Client: The target is a PqqD family protein from the Bacteroidota/Chlorobiota group: MMMRQFEVPGYAAVSDTGFVFLGNTGETFNMNELAKEIYEQFKLHKNTDDIFNYVLENYEVDRQTFERDFDDFINRLLSFGLVKEL

The starting nanobody, numbered sequentially along its chain, is: QVQLVESGGGLVQPGGSLRLSCAASGFIFGYGSMAWFRQAPGKEREGVSWLGSDYRTTTYVDSVKDRFTISRHNANNTVYLQMNMLKPEDTAIYYCAARDFGRKDDPSGPPTYWGQGTQVTVSS

The predicted pose of the binder on its target:
Amino acid sequence: MMMRQFEVPGYAAVSDTGFVFLGNTGETFNMNELAKEIYEQFKLHKNTDDIFNYVLENYEVDRQTFERDFDDFINRLLSFGLVKEL
Amino acid sequence: QVQLVESGGGLVQPGGSLRLSCAASGFIFGYGSMAWFRQAPGKEREGVSWLGSDYRTTTYVDSVKDRFTISRHNANNTVYLQMNMLKPEDTAIYYCAARDFGRKDDPSGPPTYWGQGTQVTVSS
């Protein structure tokens, strides 16, 4: 997997329940627990390899299925403006 | 918002077949595992079939094993329950449910999301 880094915009607000609000557009999003945890690691400037390994170590996921779903998730975050690639 | 929508229920004669569909929408990420539950009149809701978060591992309650098949069609986030050789005791409201991904140190838990249910009636 290629090492990529992302940042969360300063205008994104994340609740404890996974509700995300973009202060610049008023758009809202709902994240499950895994998505929220991944999103918070982007906030800590973790690269994609570190996040990928963290999820595999701590969650009951199939490696191949998660790899695909993780790539799809990143693309959705980019398209919605929830992250910016560094 | 997250929605699970069942369809495909109906009235069928004993020995017949039905295929239930569960369409999931509103997730910005995947939904982990999926399951079908059913509730017969006067009974508690019971689990029927489970599809793991790998979308390959399947489990069934003994009473439907070899008659029901859970599956997921690729990219459309739809889970199916193929029900063959239906019996009157299969009459129930069938619910689609989803559970978030489990952590390894706390993997269990009840489903997080539920559909509204679809009626299946097996009668002469």

Consultant: All the structures and effects here come from comparing computed predictions, and none is measured.

Client: The first mutant changes the binder's aspartate 100 to glutamine, in CDR3. What happens?

Consultant: Asp100 only grazes the target's Asn32 and Glu33. Predicted affinity is essentially unchanged. Glutamine brushes the same pair, so the negative charge seems to contribute little here.

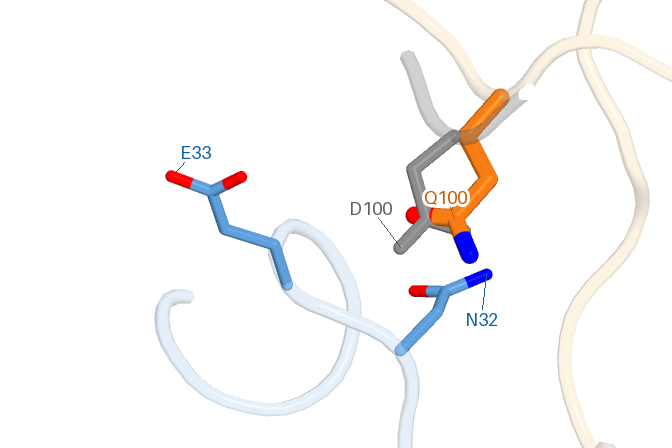
Aspartate 100 to glutamine near Asn32 and Glu33, with the old side chain gray, the new one orange and the target's residues blue. Each close-up shows one of several predicted models, with close polar atoms joined by dashes; the description keeps to bonds found in a majority of the models.

Client: What about isoleucine 28 to leucine with phenylalanine 29 to aspartate, in CDR1?

Consultant: Ile28 rests on the target's Phe29, Met31 and Phe73, and its backbone hydrogen-bonds to Arg76. The binder's own Phe29 lies against the target's Leu34, Ala35, Phe66, Asp69 and Phe73. Predicted affinity decreases, and no reliable pose emerges. Placing a negative charge in a mostly hydrophobic patch beside Asp69 is the likelier cause, though the edits aren't separated.

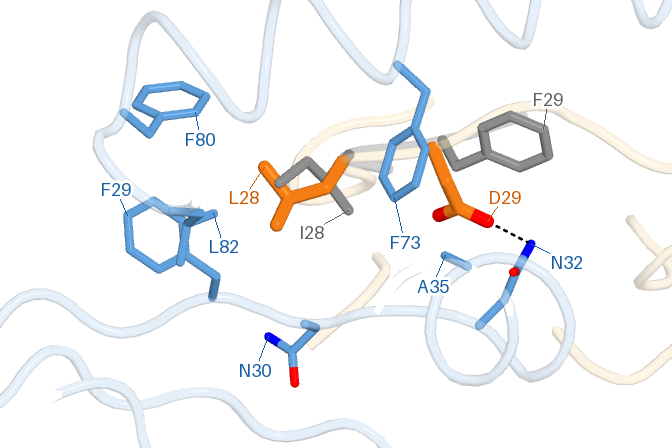
Isoleucine 28 to leucine and phenylalanine 29 to aspartate, with the target's Phe29, Ala35 and Phe73.

Client: And phenylalanine 101 to asparagine with arginine 103 to glycine, in CDR3?

Consultant: Phe101 leans on the target's Leu34 and Val61, while Arg103 forms a salt bridge with Glu37 and lies against Tyr59. This pair decreases predicted affinity and leaves the binder's placement uncertain. Losing the hydrophobic ring, the charge pair or both could explain it.

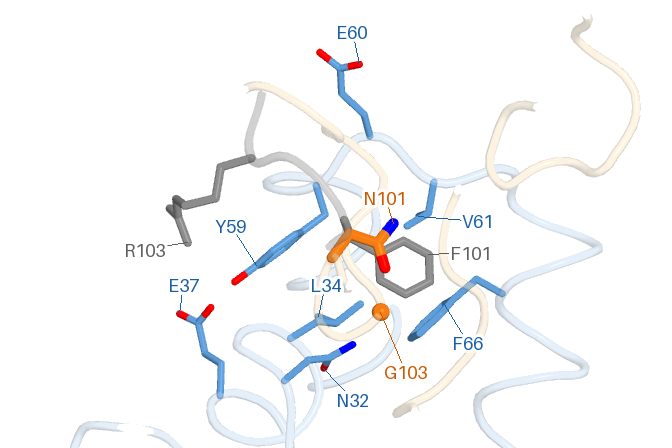
Phenylalanine 101 to asparagine and arginine 103 to glycine, laid onto the earlier pose near the target's Leu34, Glu37 and Tyr59.

Client: Suppose the only edit is phenylalanine 101 to leucine.

Consultant: That replaces the same ring on the target's Leu34 and Val61. Predicted affinity holds steady. Leucine keeps only the Val61 contact, and CDR1 rearranges so that Phe27 takes over from Ile28 on the target's Phe29. An aromatic ring appears dispensable at 101.

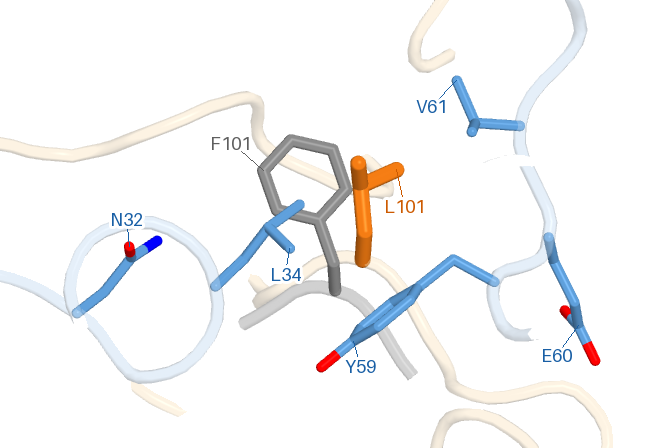
Phenylalanine 101 to leucine, with the target's Leu34 and Val61.

Client: How does phenylalanine 29 to leucine fare with phenylalanine 101 to tyrosine?

Consultant: Both original rings touch the target's Leu34, the first from the Phe73 side and the second beside Val61. There is no real change in predicted affinity. The pose shifts: Leu29 also reaches the target's Ile38, and Tyr101 adds Tyr59, Phe66 and a hydrogen bond to Asp69. The binder's Ile28 and Gly30 lose contacts, perhaps cancelling those gains. The starting design remains the running best.

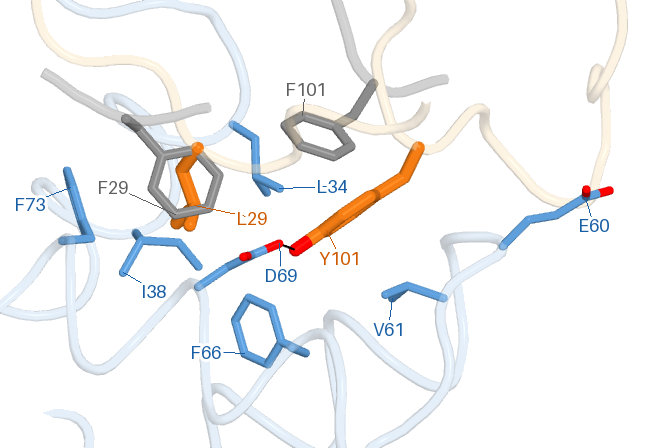
Phenylalanine 29 to leucine and phenylalanine 101 to tyrosine, with the target's Leu34, Ile38 and Asp69.

Client: What does arginine 103 to glutamate do?

Consultant: Arg103 pairs with the target's Glu37 and rests on Tyr59. With glutamate, predicted affinity decreases, and the complex has no dependable pose. Two negative charges facing each other probably turn an attraction into a repulsion.

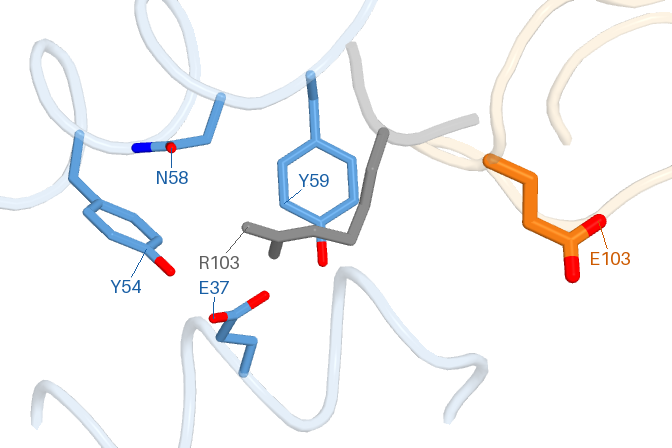
Arginine 103 to glutamate, laid onto the earlier pose beside the target's Glu37 and Tyr59.

Client: What about phenylalanine 101 to lysine with glycine 102 to arginine?

Consultant: Phe101 sits on the target's Leu34 and Val61, and Gly102 makes a backbone-to-backbone hydrogen bond with Glu60. Predicted affinity increases, making this the running best. Lys101 keeps both hydrophobic contacts, adds Tyr59 and forms a salt bridge with Asp69. Arg102 retains the backbone bond and also lies against Glu60. Positive charge plausibly suits this acidic surface, though neither edit can take the credit alone. In CDR1, Phe27 settles onto the target as Ile28 gives up contacts.

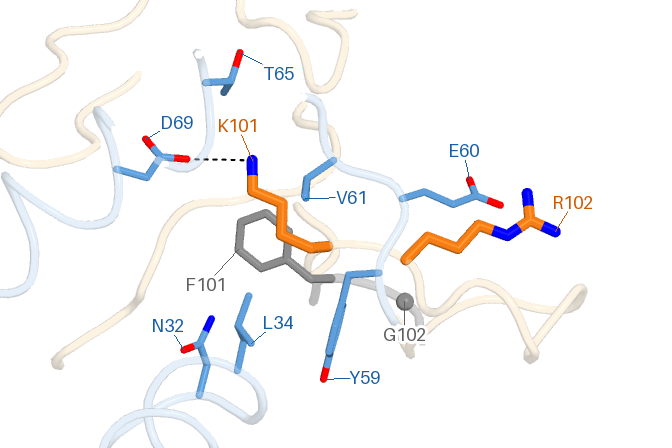
Phenylalanine 101 to lysine and glycine 102 to arginine, with the target's Leu34, Glu60 and Asp69.

Client: With Lys101 and Arg102 carried forward, how about phenylalanine 27 to leucine and phenylalanine 29 to tyrosine?

Consultant: Phe27 now nestles among the target's Phe29, Met31, Phe73, Arg76, Leu77, Phe80 and Leu82. The binder's Phe29 occupies the patch lined by Leu34, Ala35, Ile38, Phe66, Asp69, Phe70 and Phe73. The mutant's predicted affinity decreases. Leu27 no longer reaches Phe73 or Leu77, while Tyr29 keeps its packing and hydrogen-bonds to the backbone of Phe66 and Phe70. Thinner packing at 27 or the cost of burying a hydroxyl may outweigh those bonds.

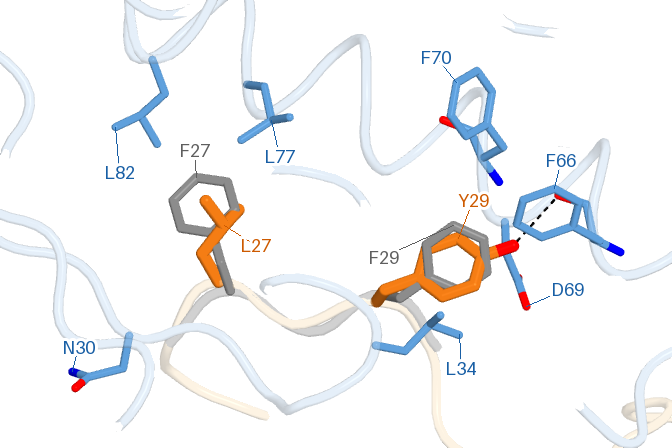
Phenylalanine 27 to leucine and phenylalanine 29 to tyrosine, with the target's Phe66, Phe70 and Leu77.

Client: And lysine 104 to leucine, in CDR3?

Consultant: Lys104 runs along the target's Glu57, Asn58 and Tyr59. It hydrogen-bonds to the backbone of Leu56, and its own backbone pairs with that of Asn58. Predicted affinity decreases sharply, with no trustworthy pose. Leucine lacks the charged tip that can bond to a backbone carbonyl, which probably helps anchor this loop.

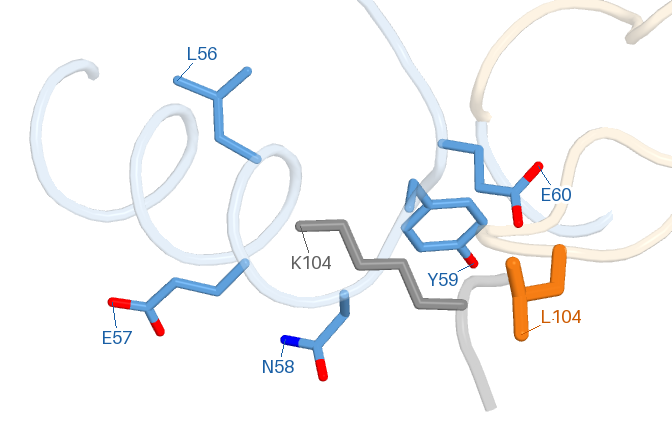
Lysine 104 to leucine, laid onto the earlier pose beside the target's Leu56, Glu57 and Asn58.

Client: What if phenylalanine 29 to leucine is combined with arginine 103 to glycine?

Consultant: The binder's Phe29 fills the patch around the target's Leu34 and Phe73, and Arg103 holds Glu37 and Tyr59. The result is a large decrease in predicted affinity and an unresolved pose. Leu29 is tolerated in an earlier mutant, so suspicion falls mainly on the lost arginine.

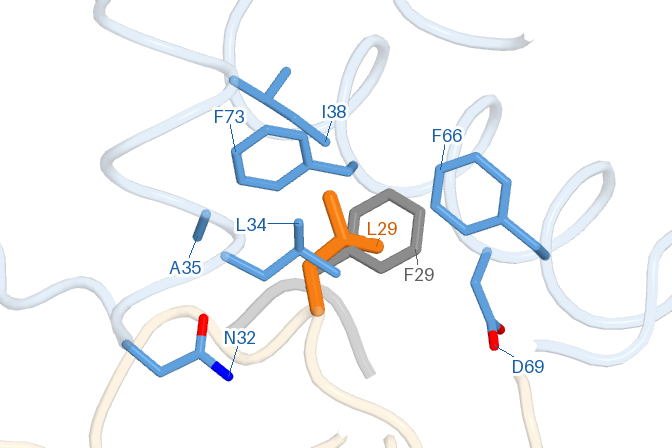
Phenylalanine 29 to leucine, with the target's Leu34, Ala35 and Phe73.

Client: How about phenylalanine 27 to valine with phenylalanine 29 to arginine?

Consultant: These rings cover neighbouring hydrophobic patches that share the target's Phe73. Predicted affinity decreases steeply, and the binder finds no convincing position. Valine may be too small to replace Phe27, and arginine brings a bulky charged group among mostly nonpolar residues. Either could be responsible.

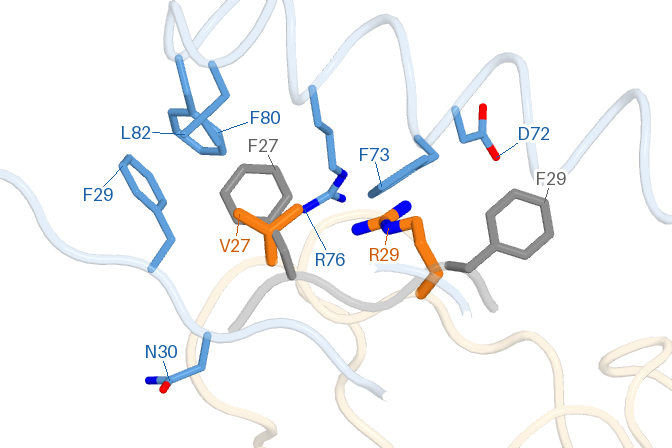
Phenylalanine 27 to valine and phenylalanine 29 to arginine, with the target's Phe73, Arg76 and Phe80.

Client: What happens with aspartate 100 to asparagine?

Consultant: In the running best, Asp100 touches the target's Asn32 and hydrogen-bonds to it. Predicted affinity stays about level. Asparagine keeps the hydrogen bond, again suggesting that the charge is optional. Asp100 stays.

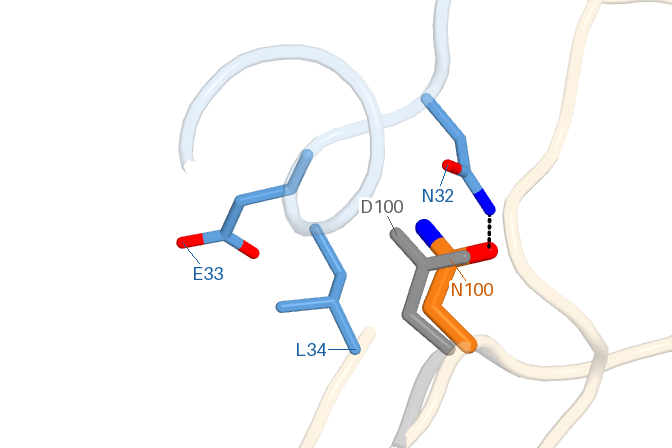
Aspartate 100 to asparagine beside the target's Asn32.

Client: And phenylalanine 27 to tyrosine?

Consultant: Phe27 is surrounded by target residues including Met31, Phe73, Leu77 and Phe80. The added hydroxyl decreases predicted affinity. Without a reliable pose the reason is uncertain, but that largely nonpolar site may offer it neither room nor a partner.

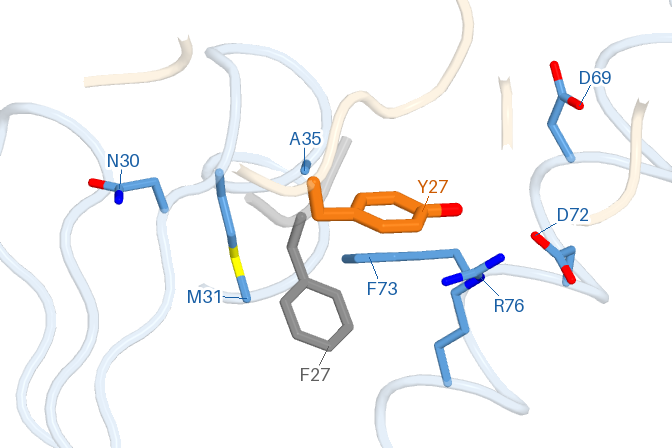
Phenylalanine 27 to tyrosine, with the target's Met31, Phe73 and Arg76.

Client: What about phenylalanine 29 to valine alone?

Consultant: The ring touches the target's Leu34, Ala35, Ile38, Phe66, Asp69, Phe70 and Phe73, and its backbone bonds to Asn32. Predicted affinity increases, so Val29 joins the running best. Valine keeps that packing except for Phe70, and loses the Asn32 bond. The contacts don't explain the gain, though a smaller hydrophobic side chain may fit more easily.

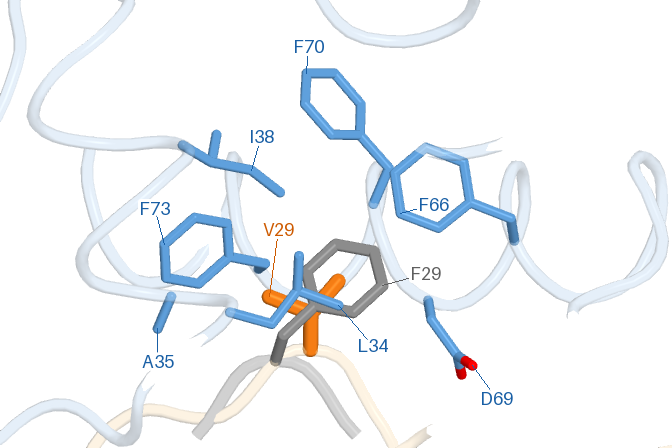
Phenylalanine 29 to valine, with the target's Leu34, Ile38, Phe66 and Phe73.

Client: From there, what do valine 29 to leucine and glycine 30 to asparagine do?

Consultant: Val29 sits in the patch just described, and Gly30 scarcely reaches the target's Asp69. Predicted affinity increases substantially, and both edits enter the running best. Leu29 touches just Leu34, Ala35 and Phe73, while Asn30 skims Asp69 and Arg76. Nearby, Ile28 returns to the target's Phe29 and Phe73, and the backbone of Phe27 bonds to Arg76. The gain may come from CDR1 reseating as a whole, and can't be assigned to either edit.

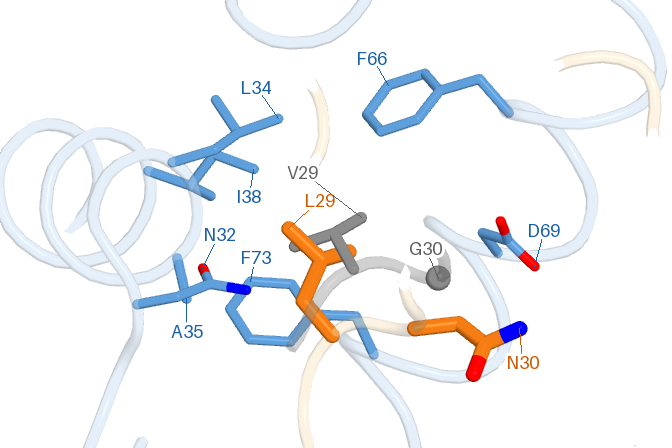
Valine 29 to leucine and glycine 30 to asparagine, with the target's Leu34, Ala35, Asp69 and Phe73.

Client: And phenylalanine 27 to isoleucine with leucine 29 to tyrosine?

Consultant: Phe27 now contributes a backbone bond to the target's Arg76, and Leu29 rests on Leu34, Ala35 and Phe73. Predicted affinity decreases markedly, leaving no credible pose. Tyrosine may crowd the patch, or the branched isoleucine may distort the loop.

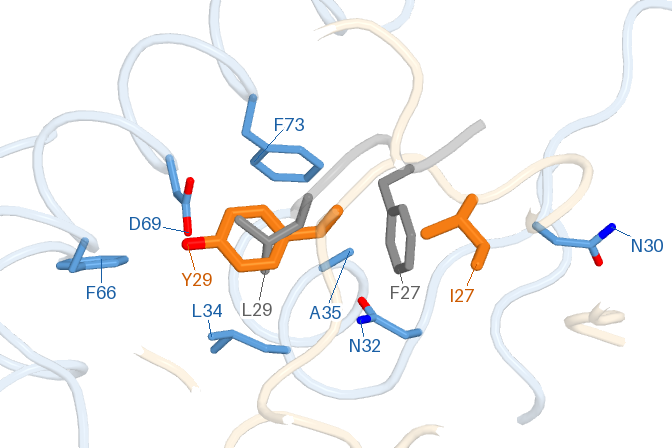
Phenylalanine 27 to isoleucine and leucine 29 to tyrosine, with the target's Leu34, Ala35 and Phe73.

Client: Which design is best overall?

Consultant: The one carrying Leu29, Asn30, Lys101 and Arg102. Its predicted affinity is far above that of the start, and its interface is modelled with confidence. Its sequence is: QVQLVESGGGLVQPGGSLRLSCAASGFILNYGSMAWFRQAPGKEREGVSWLGSDYRTTTYVDSVKDRFTISRHNANNTVYLQMNMLKPEDTAIYYCAARDKRRKDDPSGPPTYWGQGTQVTVSS

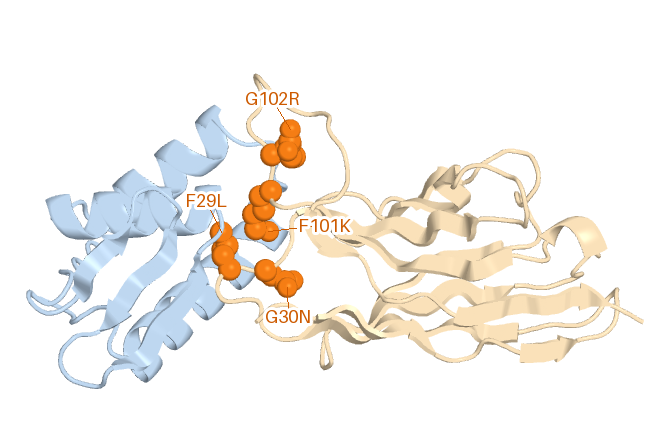
The whole final complex, with the target pale blue, the binder pale orange and the side chains that differ from the start as orange spheres.

Client: So what does this target want from a binder?

Consultant: The predictions favor a hydrophobic CDR1 and a positively charged CDR3. In CDR1, keep Phe27 and Ile28, whose backbones hold the target's Arg76, with Ile28 against its Phe29 and Phe73. Position 29 suits a modest aliphatic side chain facing Leu34, Ala35 and Phe73, and the best combination is Leu29 with Asn30.

In CDR3, the favored set is Lys101 reaching the target's Asp69, Arg102 along Glu60, Arg103 paired with Glu37, and Lys104 bonding to the backbone around Leu56. Position 100 accepts the neutral amides tried. In CDR2, Asp54 and Tyr55 meet the target's Asp62, Thr65 and Asp69, but no mutant tests them.

Avoid glutamate at 103, leucine at 104 and tyrosine at 27, each of which decreases predicted affinity on its own. Glycine at 103, smaller side chains at 27, and charged residues or tyrosine at 29 also look unfavorable, though that evidence comes only from paired edits.